# Mutating a minibinder against a Klebsiella pneumoniae fimbrial protein

Target, a fimbrial protein from Klebsiella pneumoniae: MKRIVVYLPDDPLWMLTTLRRAARLLDEALPPLPMLILSRSPAIWLWQTLLYQVSHPDRLHNVHTAPADLSCAELAHRLENAPRLERLAGEAALIHGKRVVGLTHAELKVILALLQGQTIGEQAQRLGLSQKTLYTQRLAGVKKLVECHPHLAPAFRARCRAHPQTH

Starting binder: MSRLPVRVEAFREDGFNFYLFRSDDAIVLVSAGDDPDDPSAPVEIRRTDDGYEIHASSNPAKLLEAARELSR

Co-folded model of the target and the binder:
Amino acid sequence: MKRIVVYLPDDPLWMLTTLRRAARLLDEALPPLPMLILSRSPAIWLWQTLLYQVSHPDRLHNVHTAPADLSCAELAHRLENAPRLERLAGEAALIHGKRVVGLTHAELKVILALLQGQTIGEQAQRLGLSQKTLYTQRLAGVKKLVECHPHLAPAFRARCRAHPQTH
Amino acid sequence: MSRLPVRVEAFREDGFNFYLFRSDDAIVLVSAGDDPDDPSAPVEIRRTDDGYEIHASSNPAKLLEAARELSR
Repeated sequence: MKRIVVYLPDDPLWMLTTLRRAARLLDEALPPLPMLILSRSPAIWLWQTLLYQVSHPDRLHNVHTAPADLSCAELAHRLENAPRLERLAGEAALIHGKRVVGLTHAELKVILALLQGQTIGEQAQRLGLSQKTLYTQRLAGVKKLVECHPHLAPAFRARCRAHPQTH
Repeated sequence: MSRLPVRVEAFREDGFNFYLFRSDDAIVLVSAGDDPDDPSAPVEIRRTDDGYEIHASSNPAKLLEAARELSR
């Protein structure tokens, strides 16, 4: 059975750009195809983030997830038997409450701009938004990302230091 | 360095390079950087006369193994 496989890397820039592209592919694919996302992201974070990025949320019922560190044999098995992302996210919400931990569309855009070294001022001019609005989105998005991905925190900090654009 | 499935689509979007590796059983989405000196780039893909070569510092071996299994 044909499906789309997406690998989310352990780098915050490449993880987020790949996830955004995967959301666009869900919206664009004709015919719609099942998707398997190989990820270290918590299911609830991944589910909520995708919900904010897609135009057709009904296509998310065919999204599945599996760990990023599978062997080839394990991957071949999971192509047919990986759990649905919606089910895993729902189970996590029952255990830990229904907090909003995913990145909104605005938060994703601001964090990608940050990781690429754009200043708040440059982004405000490009998007027609106040710097206060962008700073608020940045703080919220960074908190959500780091809390759900402690393994990415060193790479995140390293990219931010490479672009010393404070204030 | 391993070869991947025969059909490859390459495109650029929002300043990032993406590749779709198409086989009979799967489509594999990969992002790649243009800068070979960026140690955090997950995958670098170079065009050759015969197709594409993949060079990476991240988990490319798992992607290549998965593509190979899907191509069998």

All structures and binding effects described here came from computer prediction, not from lab experiments.

## Valine in place of Phe16, valine in place of Ile54, alanine in place of Leu70

The binder's Phe16, on its second strand, lay against target Leu13, Trp14, Thr17 and Gln116. Its helix residue Leu70 touched target Leu79, while Ile54 had no consistent contact. These mutations yielded a binder predicted to grip the target more firmly than the starting design, and all were kept.

Val16 retained every partner except Gln116, which now hydrogen-bonded to the backbone of binder Asp14. Ala70 still reached Leu79. Smaller nonpolar side chains seemed sufficient at both spots, though no single mutation could be credited.

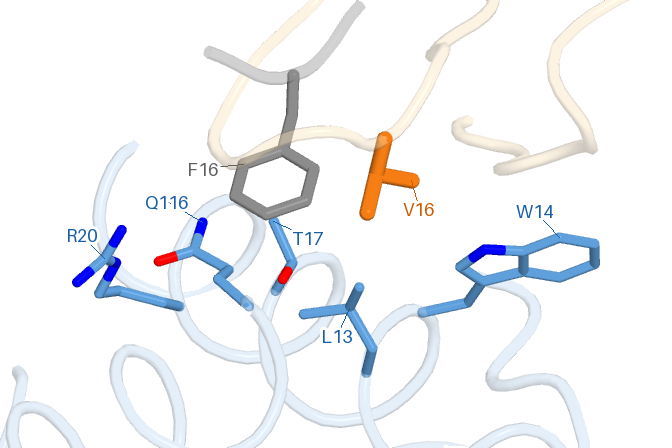
Valine in place of Phe16 near target Leu13, Trp14, Thr17 and Gln116, with the old side chain gray, the new one orange and target residues blue. Here and below, any dashes link polar atoms that lie close in one sampled model; some don't hold up in repeat predictions, and the text doesn't count them.

## Isoleucine in place of Glu13, glutamate in place of Ala70

Glu13, on the binder's first strand, formed salt bridges with target Arg21 and Arg24, and Ala70 met target Leu79. Computed scoring placed this mutant far below the best design so far.

No reliable binding pose emerged. Isoleucine cannot pair with arginine's charge, and glutamate brought a charge to a nonpolar contact, so either could have been responsible.

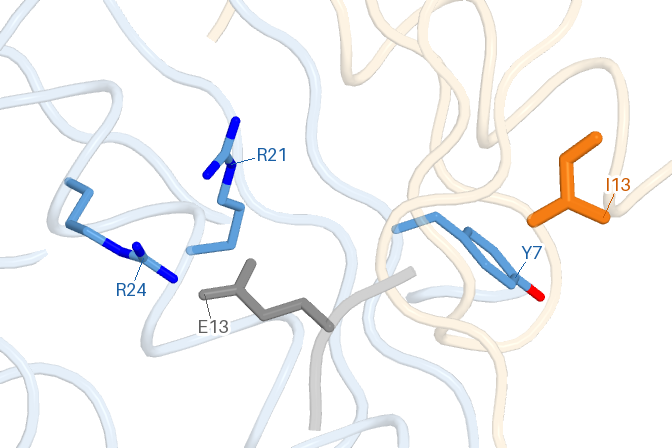
Isoleucine in place of Glu13, overlaid on the earlier pose near target Arg21 and Arg24.

## Aspartate in place of Val16, serine in place of Ala70

Val16 rested on target Leu13, Trp14 and Thr17, and Ala70 on target Leu79. Benchmarked against the best design so far, the mutant ranked far lower for predicted binding.

Its position on the target was uncertain. Both mutations made nonpolar contacts polar, and stripping water from aspartate beside leucine and tryptophan was plausibly costly.

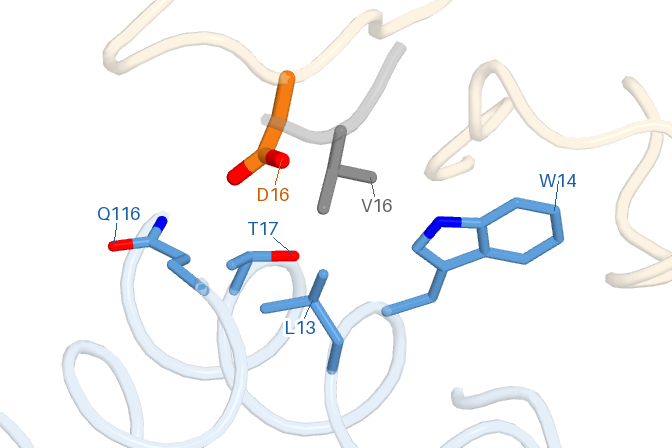
Aspartate in place of Val16, with target Leu13, Trp14, Thr17 and Gln116.

## Glutamine in place of Glu13, methionine in place of Ile27, leucine in place of Ser31

Glu13 paired with target Arg21 and Arg24. On the binder's third strand, Ile27 touched target Lys2 and Ile4 and made backbone hydrogen bonds to target Arg3 and Val5, while Ser31 hydrogen-bonded to target Thr18. The resulting binder was expected to grip much less firmly than the best design so far.

The model found no convincing complex. Losing the charge, the serine hydroxyl or isoleucine's strand-favoring branched shape could each have contributed.

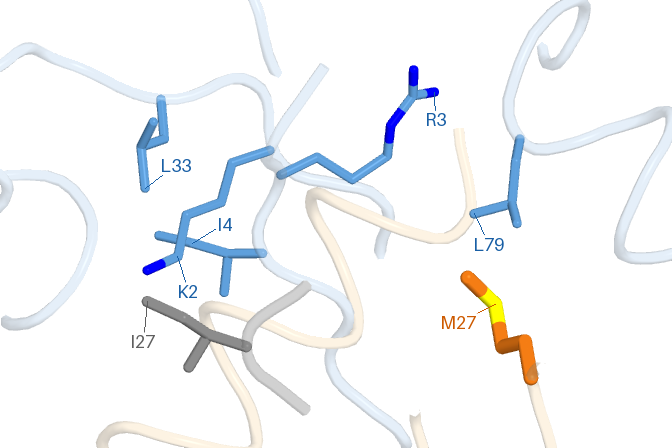
Methionine in place of Ile27, overlaid on the earlier pose near target Lys2, Arg3 and Ile4.

## Leucine in place of Glu13, leucine in place of Phe18

Glu13 supplied the salt bridges to target Arg21 and Arg24, and Phe18, on the second strand, covered target Thr17 and Thr18. Predicted binding put this pair well below the best design so far.

Again there was no dependable pose. Every replacement of Glu13 had gone this way, suggesting that its charge mattered, although it was never mutated alone.

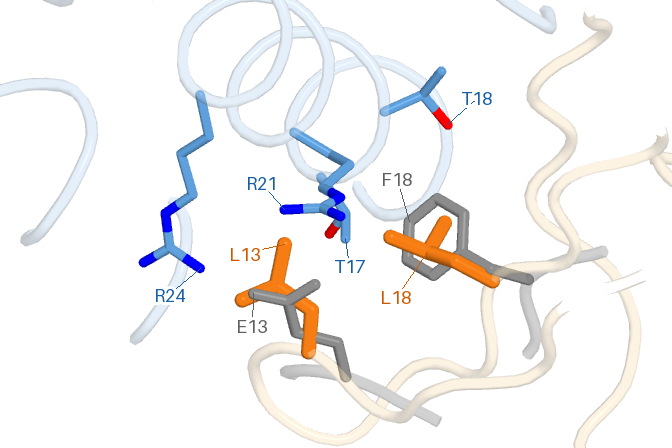
Leucines in place of Glu13 and Phe18, with target Thr17, Thr18, Arg21 and Arg24.

## Tyrosine in place of Phe18, arginine in place of Lys62

Phe18 sat against target Thr17 and Thr18, and the helix residue Lys62 against target Cys72. Next to the best design so far, the mutant ranked much lower for modelled binding.

It could not be placed with confidence. Both mutations look conservative, but tyrosine's hydroxyl or arginine's broader tip may have lacked room.

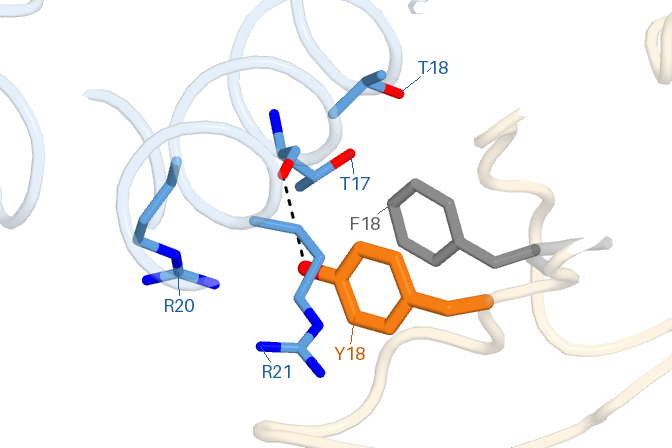
Tyrosine in place of Phe18, with target Thr17, Thr18, Arg20 and Arg21.

## Methionine in place of Ala32, tyrosine in place of Ser71

Ala32, on the third strand, only grazed target Trp14, and the helix residue Ser71 had no lasting contact. The mutations gave a binder predicted to grip less firmly than the best design so far.

Met32 still just brushed Trp14, whereas Tyr71 reached target Met1 and Arg3 and hydrogen-bonded to the latter. These added contacts did not explain the decline.

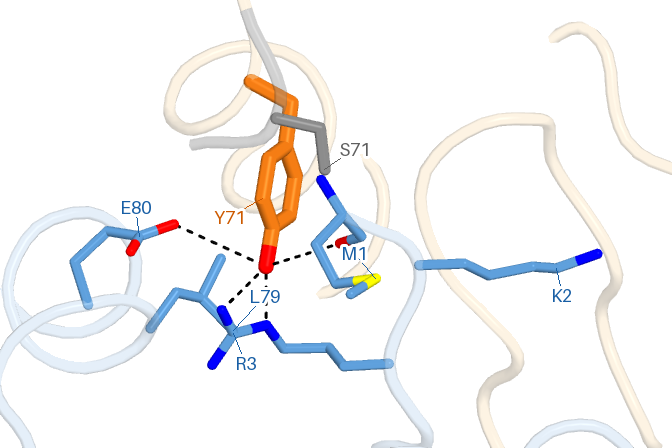
Tyrosine in place of Ser71, near target Met1, Lys2 and Arg3.

## Methionine in place of Phe18, arginine in place of Leu29, tyrosine in place of Ala70

Phe18 touched target Thr17 and Thr18, and Ala70 touched target Leu79. Leu29, on the third strand, made backbone hydrogen bonds to target Val5 and Tyr7 and nestled among target Val6, Thr18, Arg21 and Leu25. Computed scoring left the mutant far beneath the best design so far.

No trustworthy pose was found. Arg29 was a natural suspect, bringing positive charge to a largely nonpolar site beside target Arg21, but the other mutations could have shared the blame.

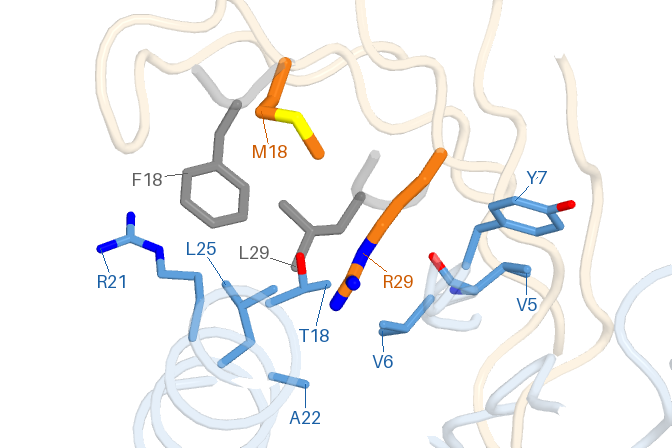
Arginine in place of Leu29 and methionine in place of Phe18, overlaid on the earlier pose near target Val6, Thr18, Arg21 and Leu25.

## Valine in place of Ala26, isoleucine in place of Asn59

Ala26, on the third strand, hardly reached target Lys2 and Arg3. The helix residue Asn59 lay on target Tyr7 and hydrogen-bonded to the backbone of target Ala68. This mutant ranked far higher for predicted binding and became the best design so far.

Val26 packed against target Arg3 and Val5, and Ile59 stayed on Tyr7 without the hydrogen bond. Binder Lys62 gained a hydrogen bond to the backbone of target Leu70 and contact with target Leu75, while binder Glu65 reached target Cys72. Valine probably suited the paired strands and isoleucine the aromatic ring, but their shares were not separated.

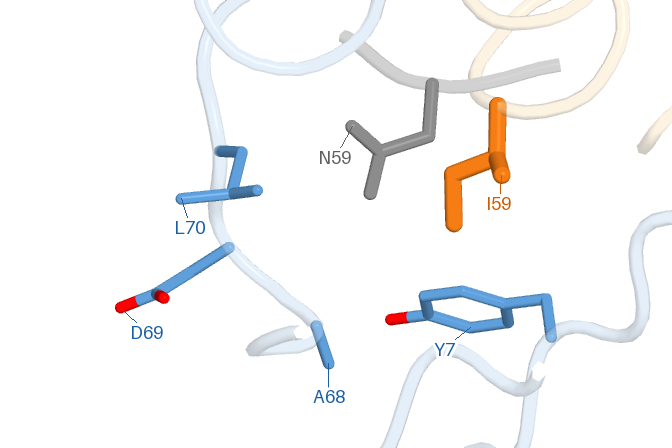
Isoleucine in place of Asn59, near target Tyr7 and Ala68.

## Lysine in place of Val16, asparagine in place of Ile59

Val16 contacted target Leu13, Trp14 and Thr17, and Ile59 contacted target Tyr7. The binder's modelled grip was much weaker than that of the best design so far.

Lys16 kept the same neighbors and Asn59 hydrogen-bonded to Tyr7, but binder Asp14 and Ser23 lost their hydrogen bonds to target Gln116 and Lys2. Undoing Ile59 may have surrendered some of the previous gain, and lysine's charge, like aspartate's, probably suited the patch at position 16 poorly.

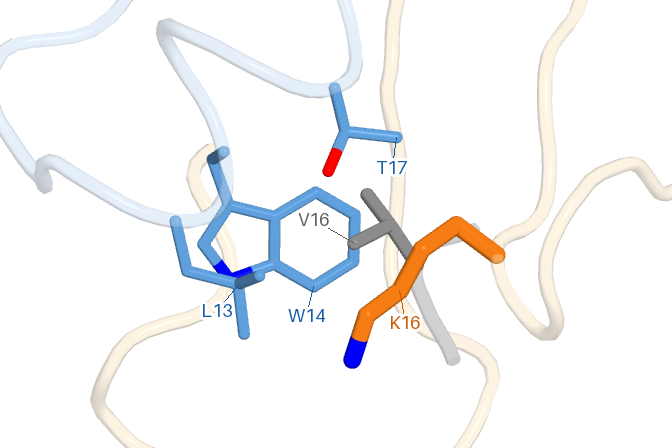
Lysine in place of Val16, with target Leu13, Trp14 and Thr17.

## Isoleucine in place of Leu63

Leu63, on the binder's helix, sat among target Val5, Leu38 and Leu75. Scoring placed this mutation above the best design so far in predicted binding, and it was carried forward.

Ile63 had the same partners, and binder Lys62 lost touch with target Leu75. The gain belonged to this mutation alone, perhaps because branching nearer the backbone fitted the hydrophobic cluster more closely.

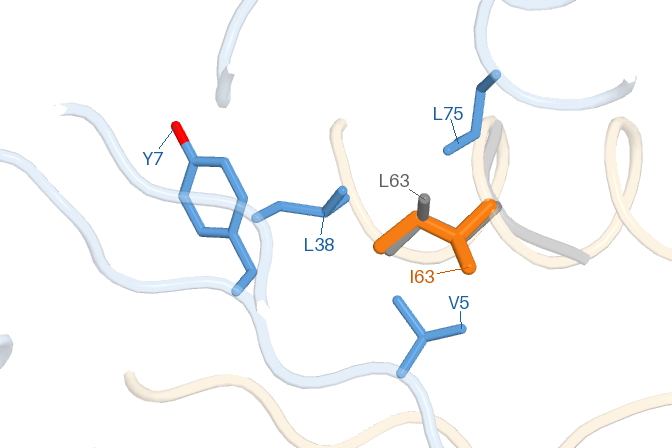
Isoleucine in place of Leu63, among target Val5, Tyr7, Leu38 and Leu75.

## Tyrosine in place of Ile27, threonine in place of Ser31

Ile27 touched target Lys2 and Ile4 along the paired strands, and Ser31 hydrogen-bonded to target Thr18. Measured by predicted binding, the mutant ranked far lower than the best design so far.

Tyr27 preserved the strand pairing and also reached target Leu33. Thr31 leaned on target Trp14 and lost the bond to Thr18. That loss or the ring's bulk may have hurt, and the earlier mutant at these positions had also replaced both residues together.

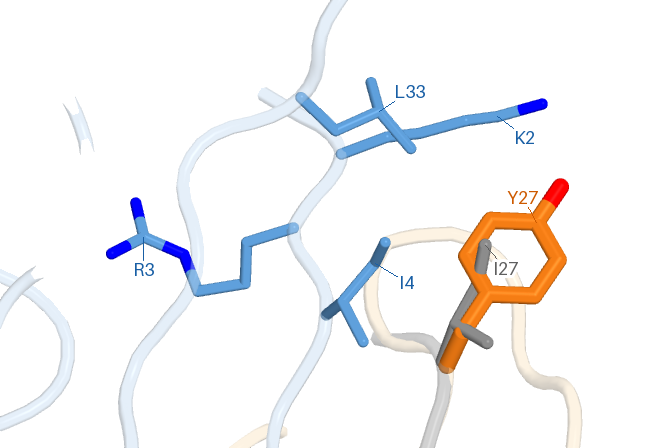
Tyrosine in place of Ile27, with target Lys2, Arg3, Ile4 and Leu33.

## Glutamate in place of Asp14, serine in place of Ala32, serine in place of Asp37

The loop residue Asp14 touched target Thr17, formed a salt bridge with target Arg20 and hydrogen-bonded through its backbone to target Gln116. Ala32 skimmed target Trp14, and Asp37 had no regular partner. This binder was predicted to grip about as firmly as the best design so far, which stayed unchanged.

Glu14 gave up Thr17 but kept the salt bridge and hydrogen bond, and neither serine added contacts. Either acid seemed adequate opposite Arg20.

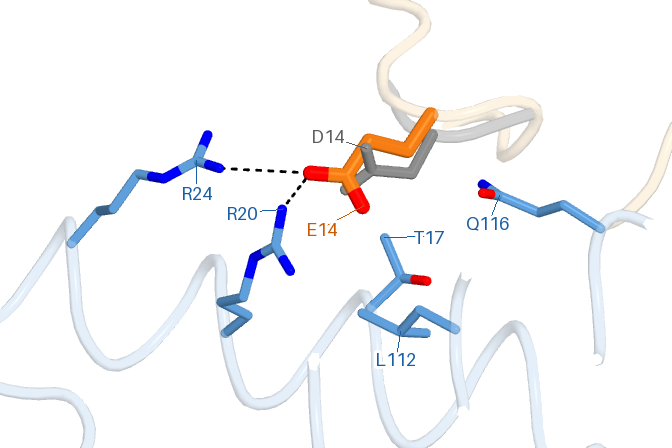
Glutamate in place of Asp14, near target Thr17, Arg20 and Gln116.

## Methionine in place of Phe18, leucine in place of Ile63

Phe18 now spanned target Thr17, Thr18 and Arg21, while Ile63 met target Val5, Leu38 and Leu75. Computed scoring put the mutant below the best design so far.

Met18 lost Thr17, and Leu63 kept the same partners. Returning to leucine reversed a known predicted gain, so methionine's own effect was unclear, though it was compatible with a bound pose.

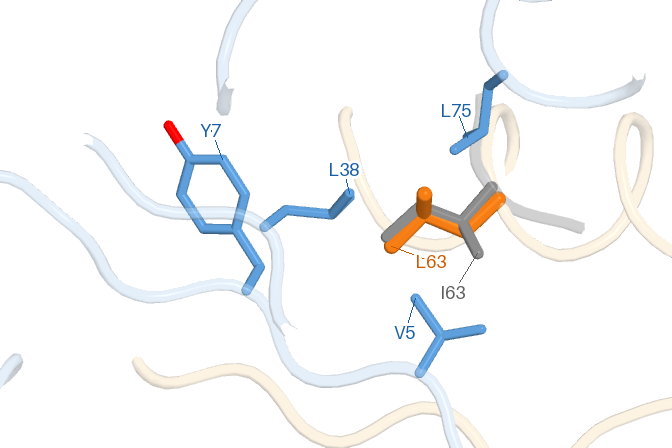
Leucine in place of Ile63, among target Val5, Tyr7, Leu38 and Leu75.

## Leucine in place of Val30

Val30, on the third strand, made only glancing contact with target Tyr7. Against the best design so far, the mutant ranked lower for predicted binding.

Leu30 got no more purchase on Tyr7, and binder Leu29 regained contact with target Leu25. The contacts offered no explanation, but valine's stronger preference for strands may have mattered.

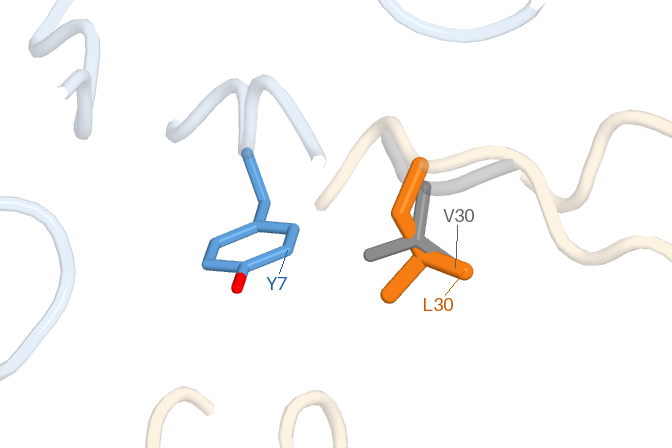
Leucine in place of Val30, beside target Tyr7.

## Threonine in place of Ile59, leucine in place of Lys62

Ile59 lay on target Tyr7, and Lys62 touched target Cys72 and hydrogen-bonded to the backbone of target Leu70. The mutations yielded a binder expected to grip less firmly than the best design so far.

Thr59 stayed on Tyr7, and Leu62 touched target Cys72 and Leu75 without the hydrogen bond. Binder Ala66 also lost Cys72. The missing bond or the smaller, more polar residue on Tyr7 could have explained the drop.

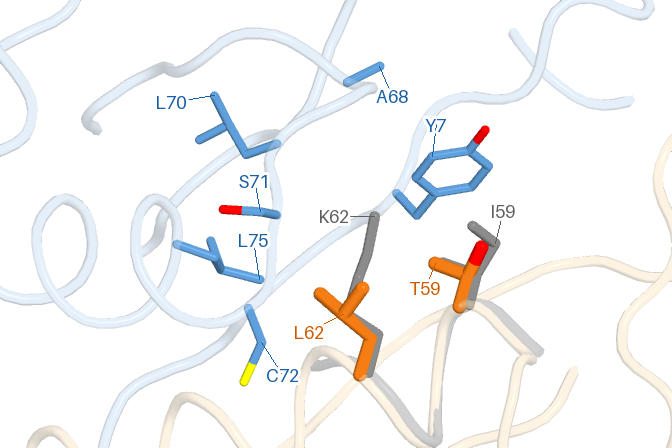
Leucine in place of Lys62 and threonine in place of Ile59, near target Tyr7, Leu70, Cys72 and Leu75.

## What the predictions favor on this target

The overall best design carried Val16, Val26, Val54, Ile59, Ile63 and Ala70, and ranked far above the start for predicted binding, with a confidently modelled interface.

Final binder: MSRLPVRVEAFREDGVNFYLFRSDDVIVLVSAGDDPDDPSAPVEIRRTDDGYEVHASSIPAKILEAAREASR

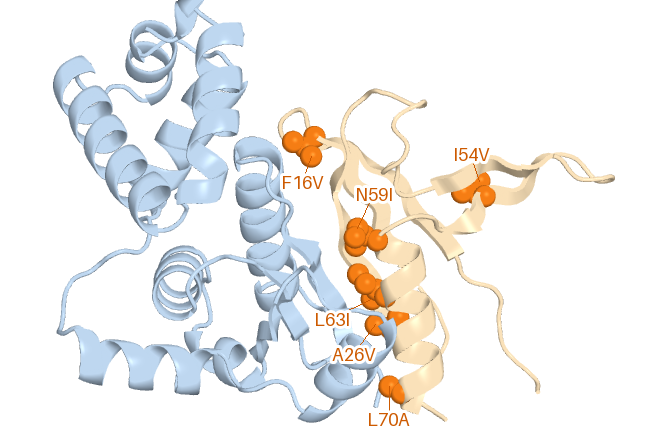
The final complex, with the target pale blue, the binder pale orange and side chains that differ from the start as orange spheres.

The predictions favored a binder strand pairing with target Arg3, Val5 and Tyr7 through the backbones of Ile27 and Leu29. Branched nonpolar residues suited binder positions 26, 27, 29 and 30, with Ser31 bonding to target Thr18. On the binder's helix, they favored Ile59 on target Tyr7, Ile63 among target Val5, Leu38 and Leu75, Lys62 bonding to the target backbone, and small Ala70 against target Leu79.

Facing target Arg20, Arg21 and Arg24, they favored acids at binder positions 13 and 14. Beside these, nonpolar Val16 covered target Leu13 and Trp14, and Phe18 covered target Thr17, Thr18 and Arg21.

They disfavored mutants that neutralized binder Glu13, put charge at positions 16, 29 or 70, or replaced Ile27 and Ser31. Most of that evidence came from combined mutations, and only the preferences for Ile63 and Val30 were tested singly.